# Side-chain swaps in a nanobody against a Streptomyces isomerase

The target is 5-carboxymethyl-2-hydroxymuconate Delta-isomerase from Streptomyces.

Target sequence: MPHLVLEYSGNVRDSFDPTAVLAEVHTALTTAGGFRPQDFKSRAVRLDTYAVGDGSREQSFANLDVRTFAGKSPETKAALAEAALAVLTRAFAQTMSETSCDVSVQVTELDRASYARARSEHA

Starting nanobody, numbered sequentially along the chain: QVQLVESGGGLVQAGGSLRLSCAASGYTGSIVIVGWFRQAPGKEREGVAAMIARIGMTLYADSVKGRFTISRDKGKNTVYLQMDSLKPEDTATYYCAANPRISSGDLRLQWGQGTQVTVSS

Structure prediction before any mutation:
């Protein structure tokens, strides 16, 4: 843990590498929240089907869901959200300059009692 | 309504330095994230540096790490970009942007007008 989900509308104007953006997010969250880089499991999804506000073609969005165990202070969760938002604001700079674009980050807390995991180690 | 005014751009030779300033006015609330962006003609606007006010964390594009430094004068609501070891590739219009905190928690990115930086070889 944590699991990250970046979803964005297909009309974004930036030509970033999604893997590079996720790596920047991992670095920012590690600094802000004390996560270990090896613990992240992240994915990015460019959406073919979406609806934004009143349906204008020039509206776009990106949302990052940071899924982590419960127990972080409100201050820590705010710092995590702000750190990730700074990365996304950089990554979507062109879209934000050309369109009405909503970029948001949320921290979603999970109950440890309802989380199960199995791992393997292989060199 | 927050207004951002950039200054400090100009013409400089490669290897030189410039210091950009971004003065915020019009809203006395806290700024959550402040950053510098740049756009060269025909290119995408890209993020160069950012600062998260809550924790003082800074972020830099790989192309400027070690050469550029973002800083803040908390008392004057001014953000700086110190640009050292400038290269012709740094030629662009530089924009300041900020996400001020609005009482509803709605963070809206505000852009400045831009300042031109030209680095000659």
């Amino acid at each position: 843990m944590p699991h990250l989900v970046l979803e964005y509308s297909g009309n974004v104007r930036d030509s970033f590498d999604p893997t590079a953006v996720l790596a920047e997010v991992h670095t920012a969250l590690t600094t802000a929240g004390g996560f270990r880089p090896q613990d992240f499991k992240s994915r990015a999804v460019r959406l073919d089907t979406y609806a934004v506000g009143d349906g204008s073609r020039e509206q776009s969005f990106a949302n990052l869901d940071v899924r982590t165990f419960a127990g972080k202070s409100p201050e820590t969760k705010a710092a995590l959200a702000e750190a990730a938002l700074a990365v996304l604001t950089r990554a979507f700079a062109q879209t934000m300059s050309e369109t009405s674009c909503d970029v948001s980050v949320q921290v979603t807390e999970l109950d440890r009692a309802s989380y199960a995991r199995a791992r393997s180690e292989h060199a | 309504q927050v207004q951002l005014v950039e200054s400090g751009g100009g013409l400089v030779q490669a290897g030189g330095s410039l210091r950009l300033s971004c003065a915020a006015s019009g809203y006395t609330g806290s700024i959550v994230i402040v950053g510098w962006f740049r756009q060269a003609p025909g290119k995408e606007r890209e993020g160069v540096a950012a600062m998260i006010a809550r924790i003082g964390m800074t972020l830099y594009a790989d192309s400027v790490k070690g050469r550029f430094t973002i800083s803040r004068d908390k008392g004057k609501n001014t953000v700086y970009l110190q640009m050292d070891s400038l290269k012709p590739e740094d030629t662009a219009t530089y924009y300041c942007a900020a996400n001020p905190r609005i009482s509803s928690g709605d963070l809206r990115l505000q852009w400045g007008q831009g300042t031109q930086v030209t680095v000659s070889s």

All structures and binding effects here are computed rather than measured.

## V to Y at position 32

V to Y at position 32, in CDR1: keep or toss, binding-wise?

Result: Toss; predicted binding worsens. The binder's V32 rests against the target's E82, whereas tyrosine finds no lasting contact. In CDR2, I52 and R54 also slip off the target's A83 and A78, so the ring may disturb the neighbouring loop.

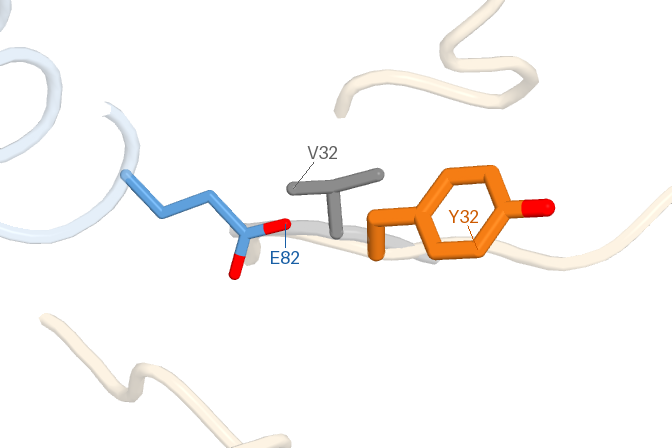
V to Y at position 32 beside the target's E82, with the old side chain gray, the new one orange and target residues blue. Each close-up shows one of several predicted models, with close polar atoms joined by dashes; the description keeps to bonds found in a majority of the models.

## L to F at position 59

Is the variant with L to F at position 59, in CDR2, worse at binding than the parent, the best design so far?

Result: Yes, it is predicted to be far worse. Leucine touches the target's A86, and phenylalanine reaches A28, A83, V87 and R90 as well. However, the binder's I52, R54 and I55 each give up some packing. The ring probably makes room at its neighbours' expense.

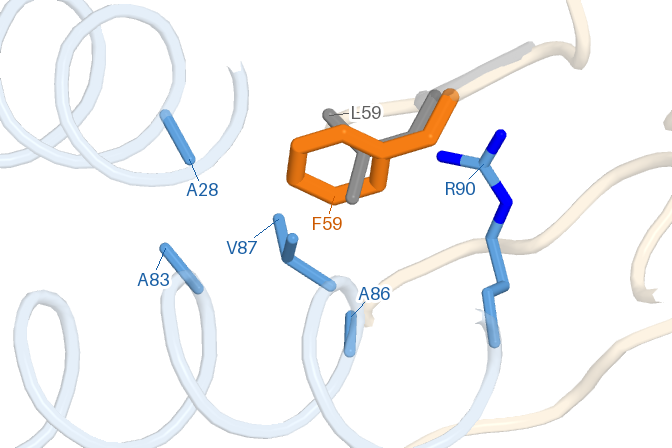
L to F at position 59, with the target's A28, A83, A86, V87 and R90.

## V to K at position 32 and I to K at position 52

Would you expect V to K at position 32, together with I to K at position 52, to destabilise the complex?

Result: Yes, it is likely to be greatly destabilised, and the model cannot place the binder reliably. Both original residues lie against the target's E82, and I52 also covers A83 and A86. Lysine might seem a good partner for glutamate, but burying charge against alanines is costly. Neither swap can be blamed alone.

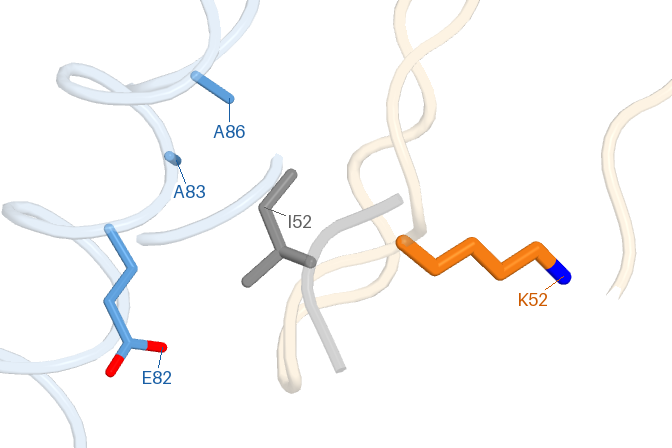
I to K at position 52, laid onto the parent's pose, with the target's E82, A83 and A86.

## I to L at position 33

I to L at position 33, in CDR1: keep or toss for binding?

Result: Toss; modelled binding worsens. Isoleucine sits against the target's E82, L85 and A86. Leucine holds A86 and reaches T89, but leaves E82 and L85. The two side chains are the same size, so the position of the branch seems to matter.

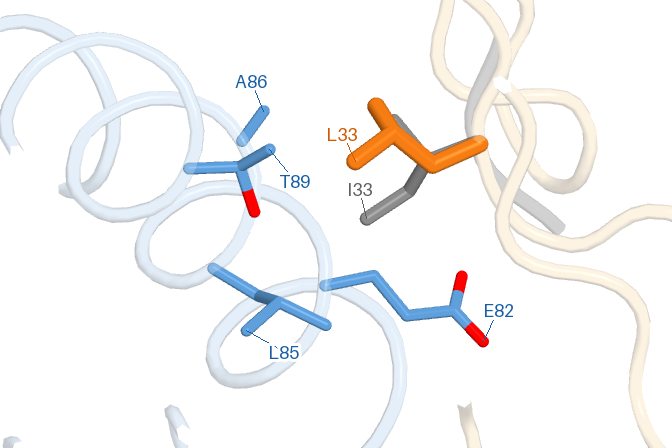
I to L at position 33, with the target's E82, L85, A86 and T89.

## R to P at position 101

Does R to P at position 101, in CDR3, make a worse binder than the parent?

Result: Yes, a far worse one by prediction. Arginine forms a salt bridge with the target's E82, while proline makes no steady contact. Losing the charge pair is the likely cause, though proline may also bend the loop.

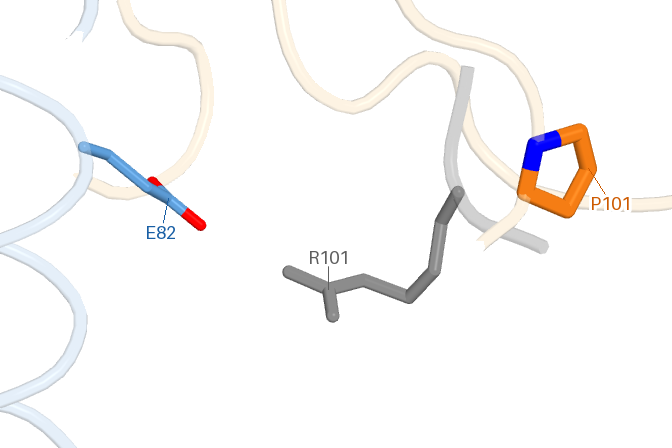
R to P at position 101, with the target's E82.

## R to N at position 54

Would you expect R to N at position 54, in CDR2, to destabilise the complex?

Result: Yes, strong destabilisation is likely, and no dependable pose emerges. The binder's R54 lies along the target's A78 and A79 and forms salt bridges with E75 and E82. Asparagine, short and neutral, presumably cannot replace either the reach or the charge.

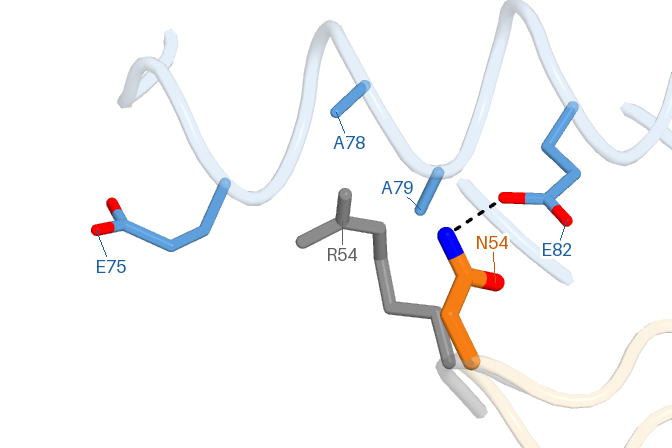
R to N at position 54, with the target's E75, A78, A79 and E82.

## M to F at position 57

M to F at position 57, in CDR2: keep or toss?

Result: Toss; predicted binding worsens sharply. Methionine fits against the target's A28, T31 and A83, and phenylalanine loses A83. In CDR1, V32 and I33 come off the target's E82, and I33 off L85 too. A rigid ring may shift the binder where a flexible chain can settle in.

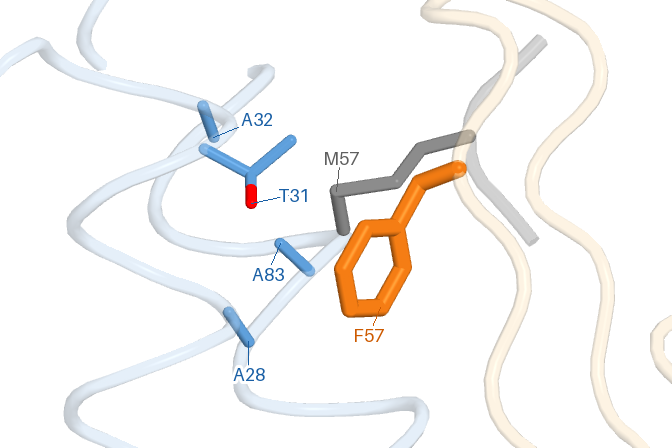
M to F at position 57, with the target's A28, T31, A32 and A83.

## A to P at position 50

Is the variant with A to P at position 50, in CDR2, worse at binding than the parent?

Result: Yes, it is computed to be much worse, with its placement uncertain. Alanine only grazes the target's A86, so lost contact explains little. Proline lacks a backbone NH and may distort the strand leading into the loop.

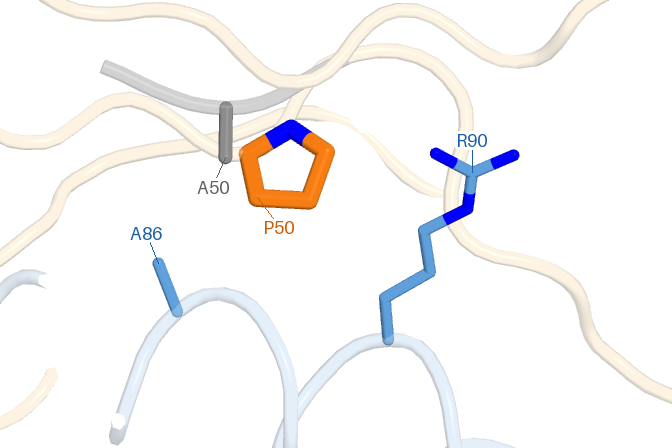
A to P at position 50, with the target's A86 and R90.

## S to P at position 104

Would you expect S to P at position 104, in CDR3, to destabilise the complex?

Result: No, the complex is likely stabilised, and this variant becomes the parent. Neither residue steadily touches the target, and the binder's I33 even loses contact with the target's E82. The contacts do not explain the gain, but proline may stiffen CDR3 in a useful shape.

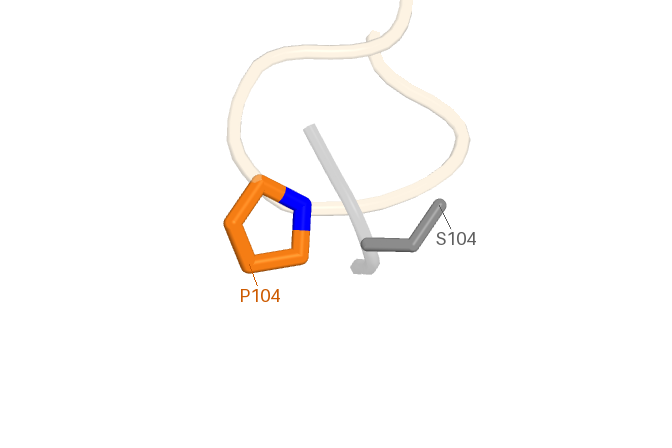
S to P at position 104, with no target residue close enough to draw.

## A to I at position 53 and M to E at position 57

A to I at position 53 with M to E at position 57, both in CDR2: keep or toss?

Result: Toss; predicted binding worsens greatly, and the docking becomes unreliable. The binder's A53 has no stable contact to lose, but M57 covers the target's A28, T31 and A83, a largely nonpolar patch ill suited to glutamate. Isoleucine could also crowd the loop, and the effects cannot be separated.

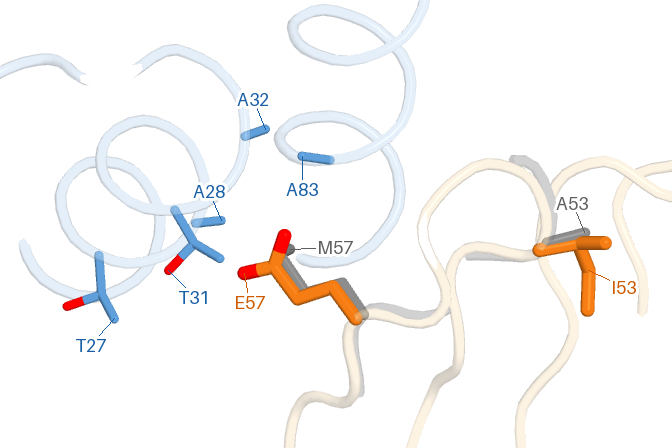
A to I at position 53 and M to E at position 57, with the target's T27, A28, T31, A32 and A83.

## I to N at position 52

Does I to N at position 52 leave the variant worse at binding than the parent?

Result: Yes, far worse in the model, which finds no convincing arrangement. Isoleucine packs against the target's E82, A83 and A86. The alanine side chains offer an amide no hydrogen bonds, so the site probably needs a nonpolar residue.

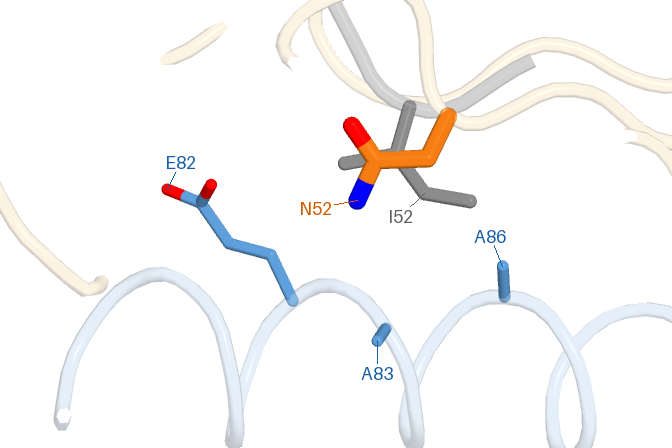
I to N at position 52, with the target's E82, A83 and A86.

## R to Y at position 108

Would you expect R to Y at position 108, in CDR3, to destabilise the complex?

Result: Yes, the complex is likely destabilised. Neither side chain keeps contact with the target, so the contacts give no reason. An effect on loop shape or overall charge is possible.

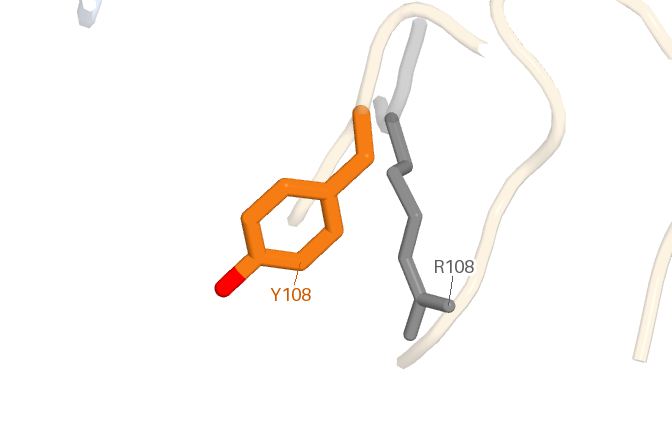
R to Y at position 108, with no target residue near enough to show.

## R to Y at position 54

R to Y at position 54: keep or toss, binding-wise?

Result: Toss; expected binding falls steeply, and the binder has no clear seat. Tyrosine is large enough to pack on the target's A78 and A79, but cannot form arginine's salt bridges with E75 and E82. Size alone appears insufficient.

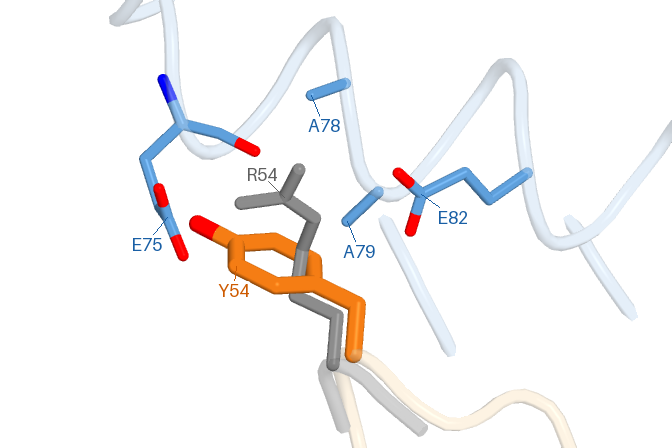
R to Y at position 54, laid onto the parent's pose, with the target's E75, A78, A79 and E82.

## R to N at position 54, alongside P104

Is R to N at position 54 worse for binding now that the parent carries P104?

Result: Yes, it is again predicted to be far worse, without a trustworthy pose. The CDR3 proline does not appear to make up for losing the arginine that pairs with the target's E75 and E82.

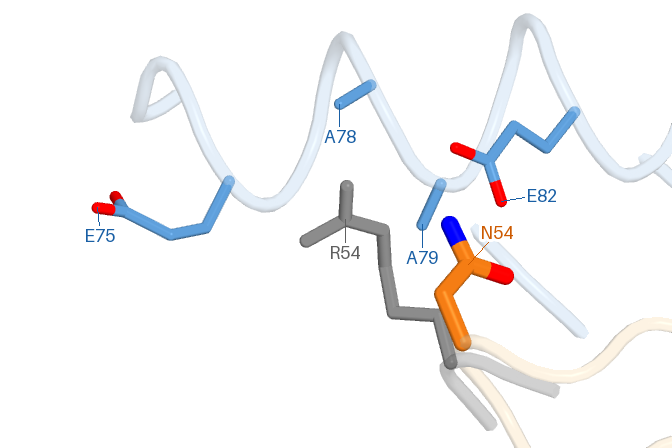
R to N at position 54, with the target's E75, A78, A79 and E82.

## I to V at position 52 and G to N at position 105

Would you expect I to V at position 52, together with G to N at position 105, to destabilise the complex?

Result: No, the complex is likely stabilised, and both swaps pass into the parent. Valine stays on the target's E82 but lets go of A83 and A86, while the binder's L59 gains contact with the target's R90. Position 105, in CDR3, has no steady contact before or after. Valine preserves the nonpolar, branched character of position 52, but the credit could belong to either swap.

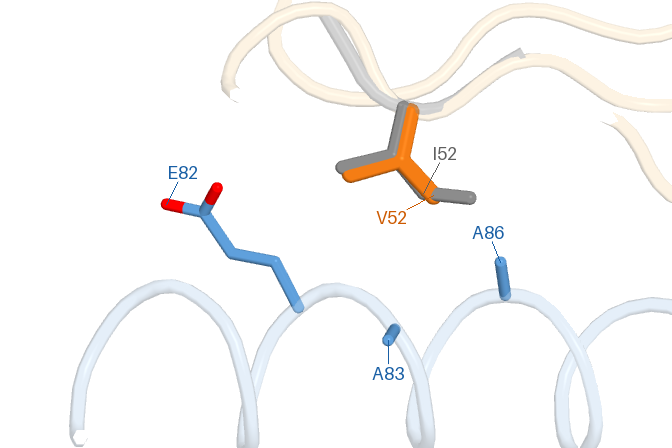
I to V at position 52, with the target's E82, A83 and A86.

## N to F at position 99

N to F at position 99, in CDR3: keep or toss?

Result: Keep; predicted binding improves, making this the new parent. Asparagine only brushes the target's T89, whereas phenylalanine packs against both T89 and M96. The binder's R45 also gains packing on the target's Q94. The ring probably fills spare room, and methionine is a good partner for aromatic side chains.

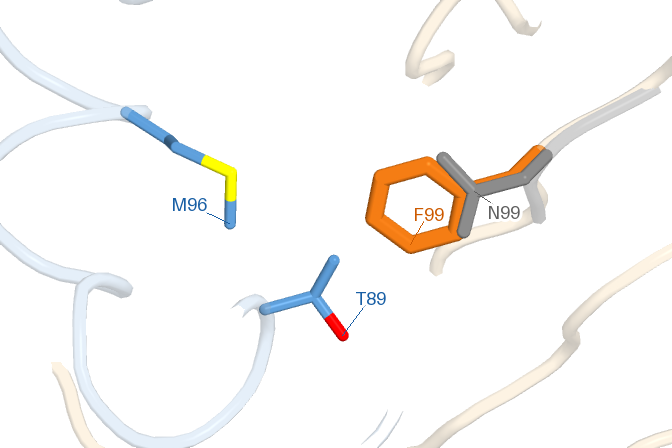
N to F at position 99, with the target's T89 and M96.

## I to P at position 55

Is the variant with I to P at position 55, in CDR2, worse at binding than the parent?

Result: Yes, it is predicted to be worse, so isoleucine stays. Both residues touch the target's A32, but with proline the binder's R54 leaves the target's A78. Farther away, the binder's Q39 loses its hydrogen bond to the target's Q94, and the binder's R45 comes off A93. Proline may reshape the loop and tilt the whole nanobody.

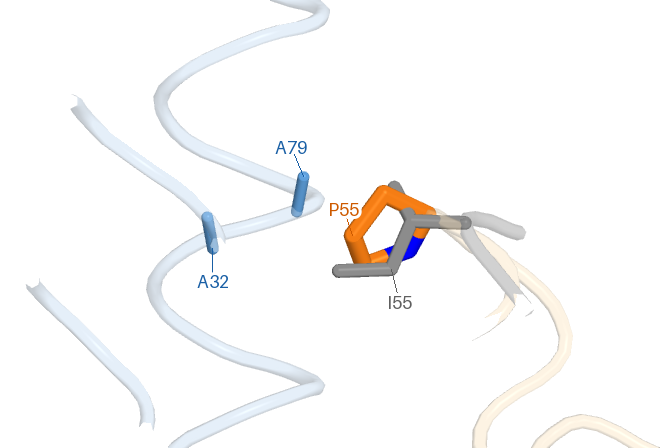
I to P at position 55, with the target's A32 and A79.

## The overall best design

The best design carries I to V at position 52, N to F at position 99, S to P at position 104 and G to N at position 105. It is predicted to bind far better than the starting nanobody, with a confidently modelled interface.

Final sequence: QVQLVESGGGLVQAGGSLRLSCAASGYTGSIVIVGWFRQAPGKEREGVAAMVARIGMTLYADSVKGRFTISRDKGKNTVYLQMDSLKPEDTATYYCAAFPRISPNDLRLQWGQGTQVTVSS

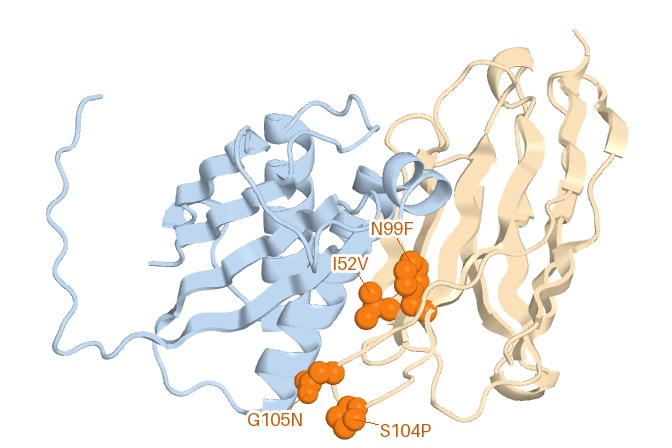
The whole final complex, with the target pale blue, the binder pale orange and the side chains that differ from the start as orange spheres.

## What this target wants from a binder

The predictions favor arginine at binder positions 54 and 101, both paired with the target's E82 in the final design. Around them, the target's alanine-rich helices suit nonpolar side chains of modest size: V32, I33, V52, I55, M57 and L59 on the binder. An aromatic ring is favored at position 99, facing the target's T89 and M96.

The framework carries the rest of the interface, though it is never varied here. The binder's F37 lies on the target's T89, R90 and A93, its Q39 and R45 hydrogen-bond to Q94, and its W111 rests on S97.

The predictions disfavor rings at binder positions 32, 57 and 59, leucine at 33, a polar residue at 52, and giving up arginine at 54, 101 or 108. Proline is favored at 104, away from the target, but not at 50, 55 or 101. A swap that adds contacts of its own is best judged by whether its neighbours keep theirs.